# Side chains at a minibinder's interface with a DUF3108 protein

The target was a DUF3108 domain-containing protein from Oceanospirillum.

Target sequence: MPKLRLLPIILLMLWYKPALASSLALSPFEAVYRTTYNLGVSIDVKAQRSLSQKPDGTWVLDFHAKNWFAKIQQTSTFNWGEDNHLMPLLYRRYQSVFGNSKEQRVIFHWDNMQVTNDIDNKPWLMNILPGTQDLLSYQLKLRYDLQASPEQKDFVYEVADGGKVKTFTFRVIGEETINTPMGQLNSIKIESLRHSEKDVEHLIWLAKDWDNMLVRVEAVRKRDEEEPIVLHSATVNGIQMKGF

Starting minibinder sequence: MKTKVKEMIYAMFAFIFFQFHFTLSDEEYEENKEMIDSAAKLMVELADKGYTEEEIIEIVKEFIKDYEKR

Folding the sequences together gives this model.
Amino acid sequence: MPKLRLLPIILLMLWYKPALASSLALSPFEAVYRTTYNLGVSIDVKAQRSLSQKPDGTWVLDFHAKNWFAKIQQTSTFNWGEDNHLMPLLYRRYQSVFGNSKEQRVIFHWDNMQVTNDIDNKPWLMNILPGTQDLLSYQLKLRYDLQASPEQKDFVYEVADGGKVKTFTFRVIGEETINTPMGQLNSIKIESLRHSEKDVEHLIWLAKDWDNMLVRVEAVRKRDEEEPIVLHSATVNGIQMKGF
Amino acid sequence: MKTKVKEMIYAMFAFIFFQFHFTLSDEEYEENKEMIDSAAKLMVELADKGYTEEEIIEIVKEFIKDYEKR
């Protein structure tokens, strides 16, 4: 019965295909974030984040913001692979405050498990662990790790930052519908322990229906003059996003 | 203190707050916060002495340049 030999192959193909379809695709996006700082007058701050793929197949995650006295731009260039494998290659940061600029680079050398930290042309080497991220790339990695492990509550990242490897911890605490300038969104709510050992510092909301795109960030111990950072507008694959 | 100087100071803190909660490292947050606190004190002193907005901006630019050399 030669037809019976095809069934095992078909079952293997079906078993592999759902996993690959659910985890592989990054989508280029552009997002605008806003916050307000209230000090008797409202002061608006706006920042932009984008993800694009270069012709050589590497990805670039960009963040930039500016106002009348300061500009910051950050980029992470990385390879993206199966099982949400994010391999950073180069992190760059440019900052100007009242015309006084700083440049920083973190260059990843995966063959030696090291990075070159370069601050204003003063480079030095630091050892890293497998899976180490940069200050932008861990944010993207979290979005996809949440999709790959929907029952997991705690997510931990080793991040190369300022010549140190730091541990950033995120804890899923629930889901809720939130109001945004784009409409209502179903969100995952997350606690961040980014800046302290065990104290929650931030609450983070990710849009479930938009590949866990960041939609709100708020400090747990916020000052009276502080407002949450909120996603104002977004496009994904050139399509303007709308909530319900 | 002049209203414009107050707005300048609060815009500096708003920018740091935004960057800290979005992308800044712990070290960069602390460095920027300390620098901005010091610059804000200088702006208040200059405003109380009657310096113009333009004069204050130029003096603070030099202060920040020198601060980063510390």

All structures and effects on binding described here were computed, and none was measured in an experiment.

## The binder's three helices

The first candidate combined Y10I and F15Y in helix 1 with V60P in helix 3. The starting binder could not be placed reliably on the target, so the old residues had no assignable partners. The candidate scored below the start and was dropped. Its placement was also uncertain, leaving no contacts to explain the result, although proline, which lacks a backbone amide hydrogen, may have disturbed helix 3.

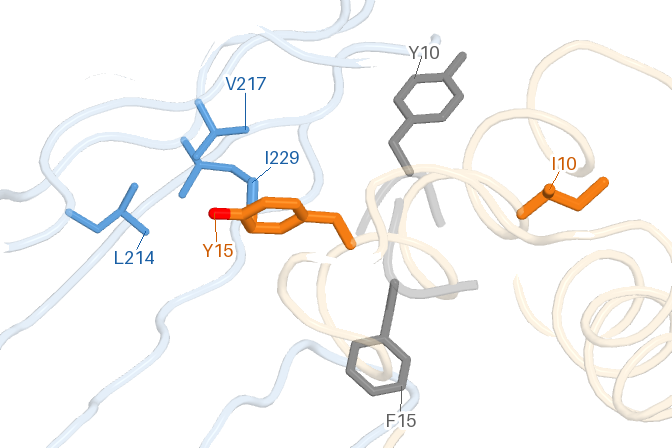
Y10I and F15Y, with the old binder superimposed on the new pose, old side chains in gray, new ones in orange, and target Leu214, Val217 and Ile229 in blue. In every panel, a dashed line is a polar contact in that particular model; the text counts only contacts that most of the models share.

Again from the start, D26E changed helix 2 and E68W changed helix 3, at positions with no known partners. This candidate was predicted to bind better and became the current lead. It had a defined placement, with binder Glu26 against target His195 and binder Trp68 across target Gln95, Val97, Asn100 and Lys102. The broad indole ring plausibly supplied an anchor, though either replacement could have contributed.

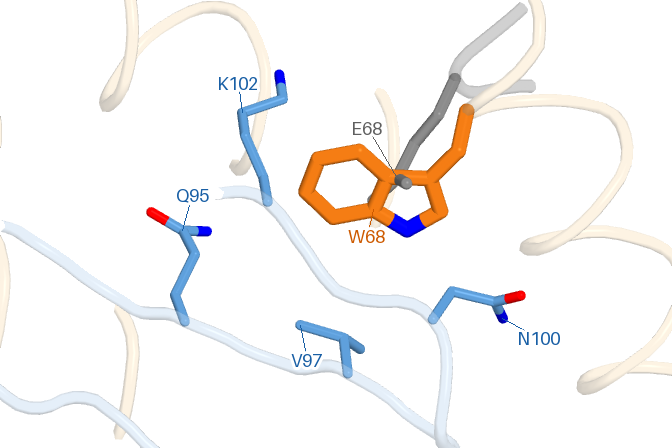
E68W with target Gln95, Val97, Asn100 and Lys102.

Next came A11S, F17M and V60M. Binder Ala11 had only grazed target Ile43, Asn67, Trp68 and Phe69, Phe17 had brushed a patch including target Ala219 and Ile229, and Val60 had rested on target Phe98. The candidate scored above the current lead, and all three replacements were kept. Ser11 now met target Phe69, Met17 lay against target Tyr37, and Met60 stayed on Phe98. Helix 1 may have seated better, with firmer contacts replacing glancing ones.

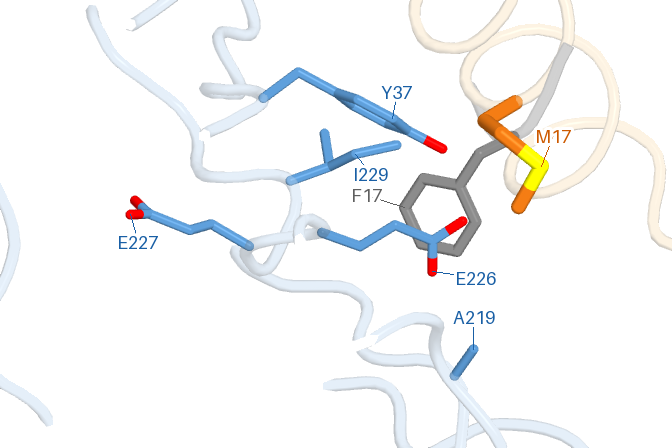
F17M with target Tyr37, Ala219, Glu226, Glu227 and Ile229.

M12I, D37V and I57W followed. Binder Met12 had touched target Phe69, Ile57 had touched target Trp68 and Phe98, and Asp37 had no consistent partner. Predicted binding was about the same, so the current lead stayed. Ile12 kept its contact, Trp57 added target Phe69, and Val37 remained unengaged. The binder shifted, gaining salt bridges to target Arg223 and Glu225 while its Phe22 left target Tyr33 and Phe63. Gains and losses may have cancelled.

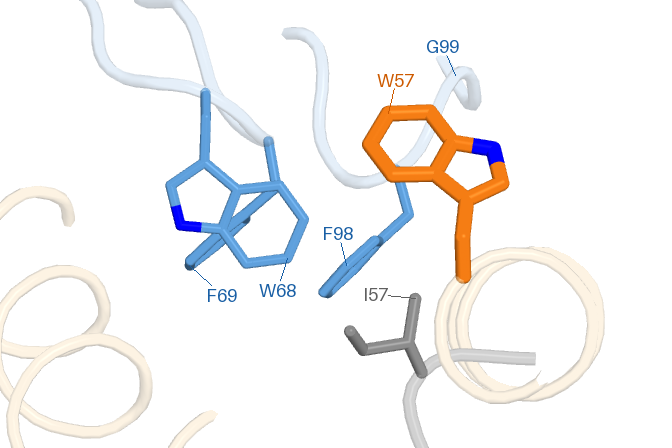
I57W with target Trp68, Phe69, Phe98 and Gly99.

## The end of helix 1 and the adjoining loop

Y10L was paired with L24G. Binder Tyr10 had leaned on target Leu39, while Leu24, in the loop, had contacted target Phe170 and His202 and made a backbone hydrogen bond with target Arg194. The pair was predicted to bind better and was carried forward. Leu10 reached both Leu39 and Ile43 of the target, whereas Gly24 only skimmed target Tyr138 and Phe168. Better aliphatic packing or a freer loop backbone could have outweighed the lost contacts.

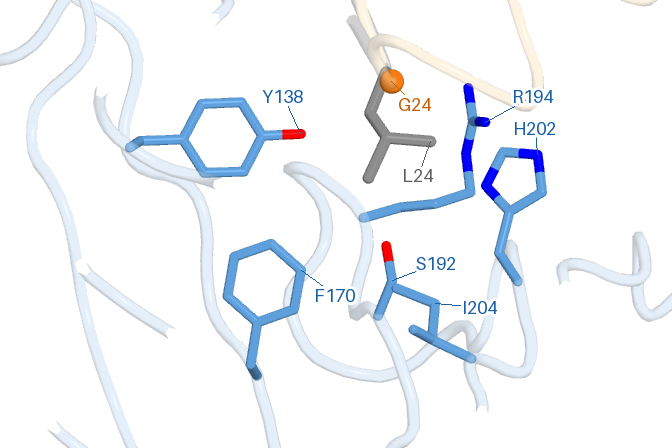
L24G with target residues including Tyr138, Phe170, Arg194 and His202.

T23N changed only the last residue of helix 1, where threonine had formed a backbone hydrogen bond with target Tyr138. It scored far above the current lead and took its place. Binder Asn23 hydrogen-bonded to target Arg49 and Gln139 and nestled against target Phe63 and Leu136. Farther away, binder Ser11 gained a hydrogen bond to target Trp68. An amide both donates and accepts hydrogen bonds, which probably suited the partly polar site around position 23.

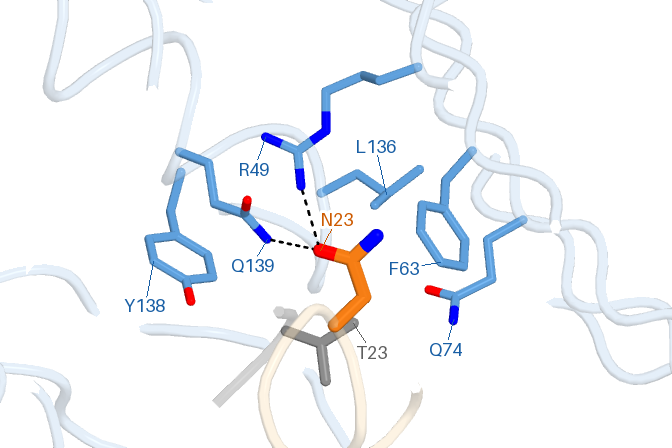
T23N with target Arg49, Phe63, Gln74, Leu136, Tyr138 and Gln139.

## The target's strands and aromatic loops

In the candidate with M8L and I64V, the old methionine had contacted target Trp68, and the old isoleucine target Val97, Phe98 and Asn100. It was predicted to bind worse and was set aside. Leu8 touched target Trp68, Phe69 and Phe98, but Val64 no longer reached Phe98, and binder Ser11 lost its hydrogen bond. The shorter valine or a rearrangement around the aromatic loops may have been responsible.

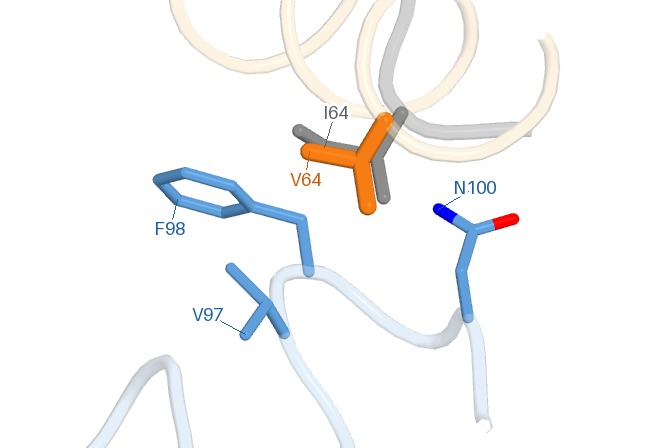
I64V with target Val97, Phe98 and Asn100.

F18G and I57A came together. Binder Phe18 had sat among target Thr35, Tyr37, Val45, Lys46, Ala47 and Ile229, and Ile57 against target Trp68. The candidate scored far below the current lead, which was retained. Gly18 preserved only a backbone hydrogen bond with target Tyr37, and Ala57 touched target Phe98 instead. Removing the ring probably left a hollow over the strands, and glycine may also have weakened the helix, although I57A could have shared the blame.

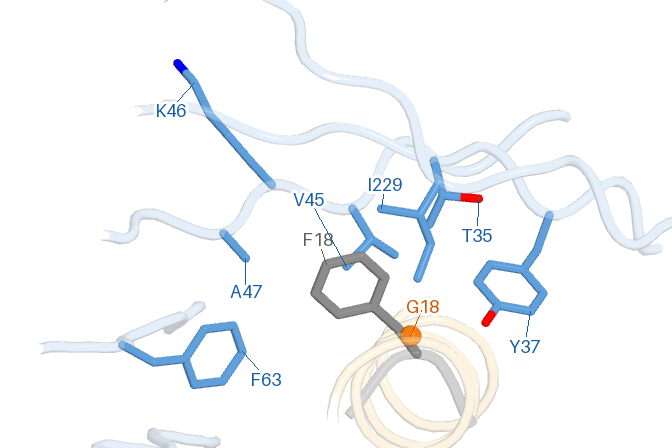
F18G with target residues including Thr35, Tyr37, Val45, Ala47 and Ile229.

M12Y, F15N and Q19V ran along one face of helix 1. Binder Met12 had contacted target Trp68, Phe69 and Phe98. Phe15 had covered much of the target stretch from Ala65 to Ile72, and Gln19 had also touched Ile72. Predicted to bind far worse, this candidate was discarded. Tyr12 met target Phe69, Ala70 and Val97, Asn15 only target Val45, and Val19 target Phe63 and Ile72. Lost aromatic coverage at position 15 was a likely cost, perhaps compounded by the stiffer residue at 12.

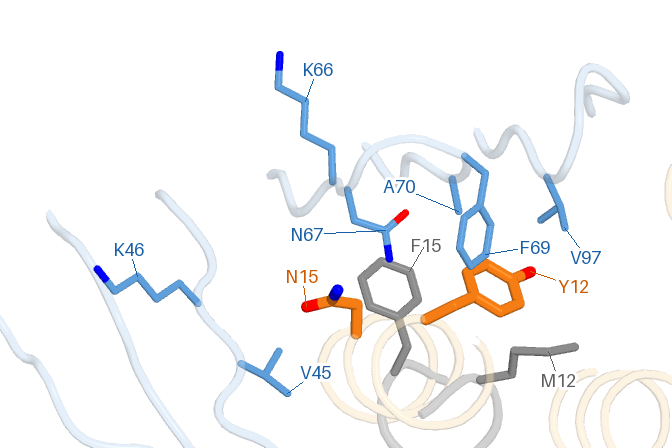
F15N and M12Y with target residues including Val45, Asn67, Phe69, Ala70 and Val97.

Q19V appeared again, with F22M and E28W. Binder Gln19 had touched target Ile72, Phe22 had lain among target Tyr33, Arg49, Phe63, Leu214 and Ile229, and Glu28 had formed a salt bridge with target Arg93. This combination scored above the current lead and replaced it. Val19 added target Phe63, while Met22 kept much of the old packing and made a backbone hydrogen bond with target Arg49. Trp28 covered target Ile72, Arg93 and Gln95, hydrogen-bonding to the last. Burying more surface here plausibly repaid the lost salt bridge.

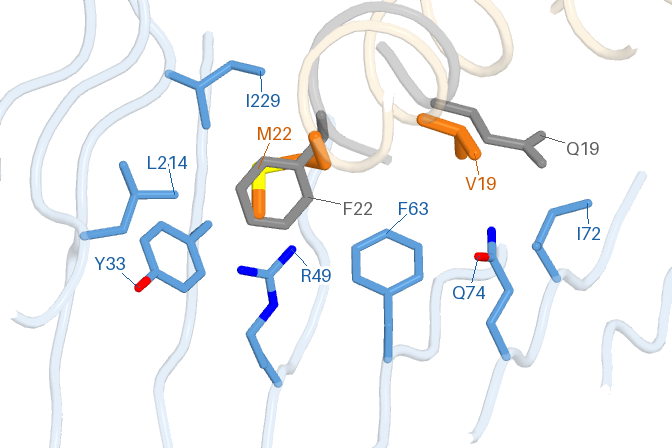
F22M and Q19V with target residues including Tyr33, Arg49, Phe63, Ile72 and Ile229.

Another candidate carried M12T and F20D. Binder Met12 had lain against target Trp68, Phe69 and Phe98, and Phe20 against target His202. It was predicted to bind far worse, and neither replacement was kept. Thr12 hydrogen-bonded to target Asn67 and Asp20 formed a salt bridge with target Arg93, but the old ring contacts were gone. Polar groups must shed water to enter an interface, so the new bonds probably could not make up for the lost packing.

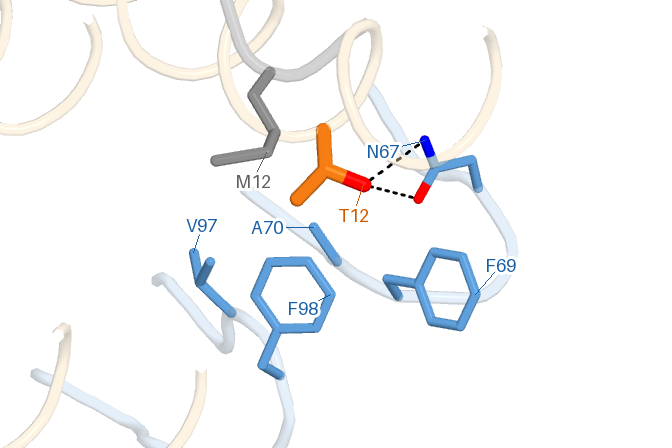
M12T with target Asn67, Phe69, Ala70, Val97 and Phe98, the old binder superimposed on the new pose.

## The start of helix 1 and the flanking helices

M8F, S11W and N32T were tried together. Binder Met8 had rested on target Trp68, Ser11 had hydrogen-bonded to that residue and touched target Ile43, and Asn32 had hydrogen-bonded to target Gln95. The candidate fell far below the current lead and was dropped. Both new rings reached target Phe69, but both hydrogen bonds disappeared, and binder Met12 and Phe15 lost aromatic partners. The added bulk may have crowded out well-placed neighbors.

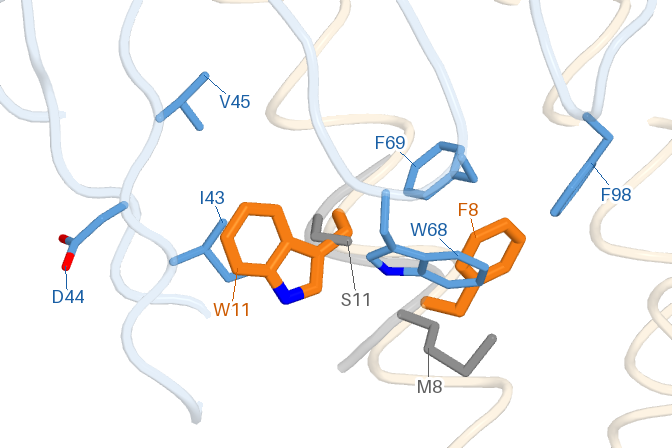
S11W and M8F with target Ile43, Asp44, Val45, Trp68, Phe69 and Phe98.

E7R and E26L replaced two binder glutamates. Glu7 had contacted target Val41, and Glu26 had lain on target His195, near the negative charge of target Glu201. The candidate scored about level with the current lead and was not adopted. Arg7 and Leu26 made only faint contacts. Either these positions mattered little, or relief from charge repulsion offset the looser packing.

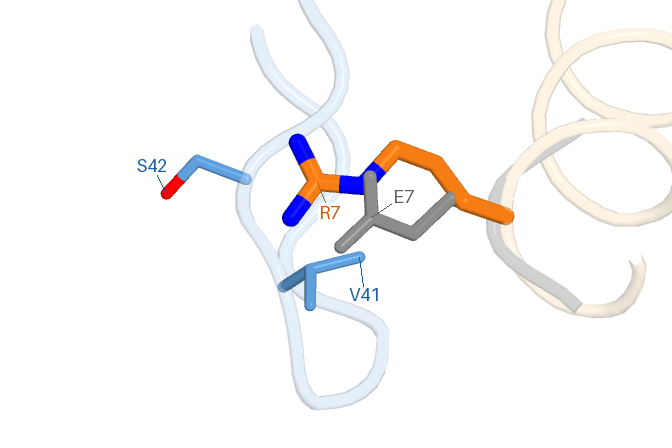
E7R with target Val41 and Ser42.

N32Q lengthened the binder side chain that had hydrogen-bonded to target Gln95. Predicted binding was essentially unchanged, and Asn32 stayed. Gln32 made the same bond, suggesting that this site accepted an amide at either length.

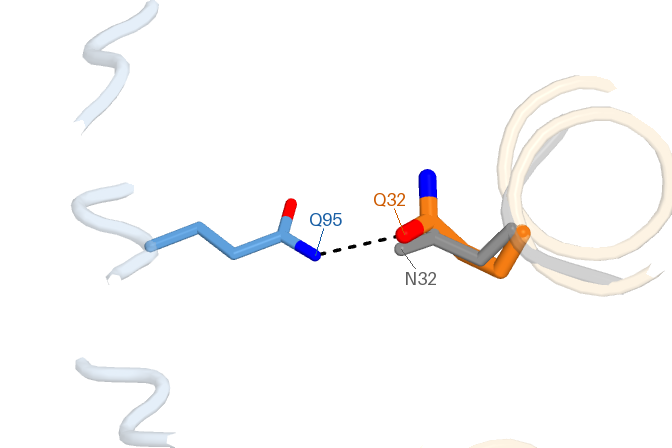
N32Q with target Gln95.

S11K, N32V and I64T altered all three helices. Binder Ser11 had engaged target Ile43 and Trp68, Asn32 target Gln95, and Ile64 target Val97, Phe98 and Asn100. The candidate was predicted to bind worse and was passed over. Lys11 kept Ile43 but lost the hydrogen bond to Trp68, Val32 had no lasting partner, and Thr64 fell short of Phe98. Each loss had accompanied an earlier setback, suggesting that these contacts mattered without showing which mattered most.

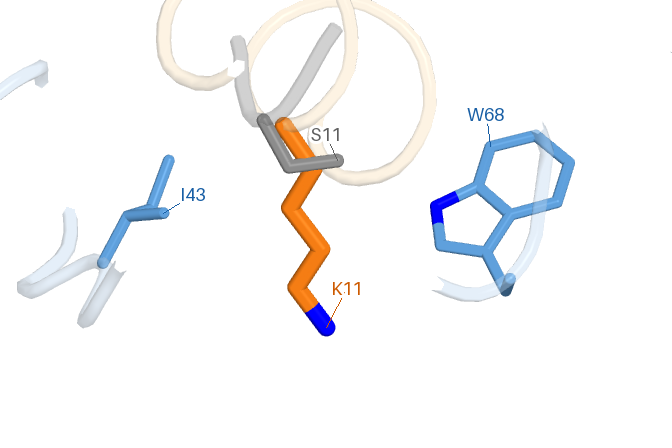
S11K with target Ile43 and Trp68.

E26Q was combined with K61Y. Binder Glu26 had sat by target His195 and Glu201, while Lys61 had touched target Phe98 and made a backbone hydrogen bond with target Asn100. The candidate roughly tied with the current lead, which stood. Gln26 only brushed His195, and Tyr61 traded Phe98 for target Gly99 and Asn100 while keeping the backbone bond. That bond did not require lysine, which may explain the tolerance, and removing the charge at position 26 again brought no evident gain.

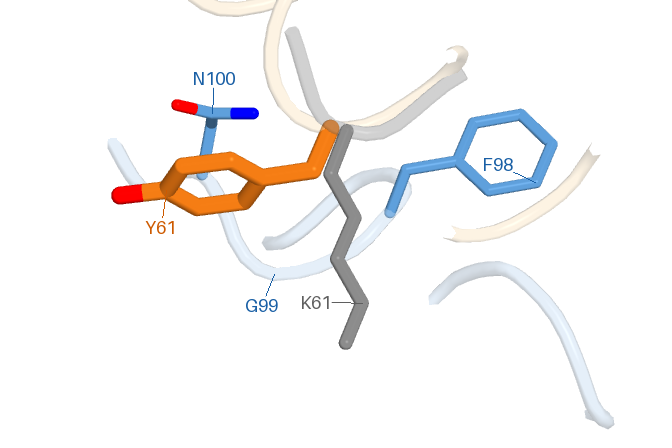
K61Y with target Phe98, Gly99 and Asn100.

## The interface as a whole

The best design was the candidate that added Q19V, F22M and E28W to the earlier Y10L, A11S, F17M, T23N, L24G, D26E, V60M and E68W. It was predicted to bind far better than the start, with a confidently modeled interface.

Final sequence: MKTKVKEMILSMFAFIMFVFHMNGSEEWYEENKEMIDSAAKLMVELADKGYTEEEIIEIMKEFIKDYWKR

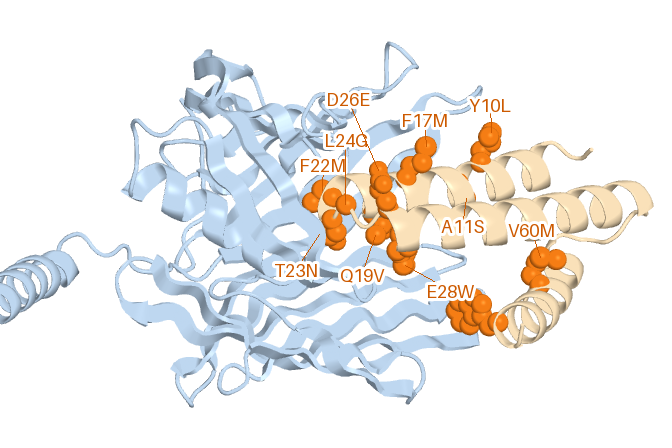
The final complex, with the target in pale blue, the binder in pale orange, and side chains that differ from the start as orange spheres.

The predictions favored a largely hydrophobic helix 1 with a few well-placed polar groups. Binder Met12 and Phe15 covered the target's aromatic loops, while Phe18, Val19 and Met22 lay over its strands. The clearest single preference was asparagine at binder position 23, bonded to target Arg49 and Gln139. A small polar residue at 11 and an amide at 32 also appeared useful. On the flanking helices, the favored side chains were large and hydrophobic, with binder Trp28, Ile64 and Trp68 lining the target segment from Arg93 to Lys102. Binder positions 7, 26 and 61 seemed tolerant.

The predictions disfavored small or polar replacements for binder Phe15, Phe18 and Phe20, tyrosine or threonine at 12, bulk at 11, a shorter side chain at 64, and proline within helix 3. These warnings, like most of the preferences, came from grouped replacements and so remained inferences about individual positions.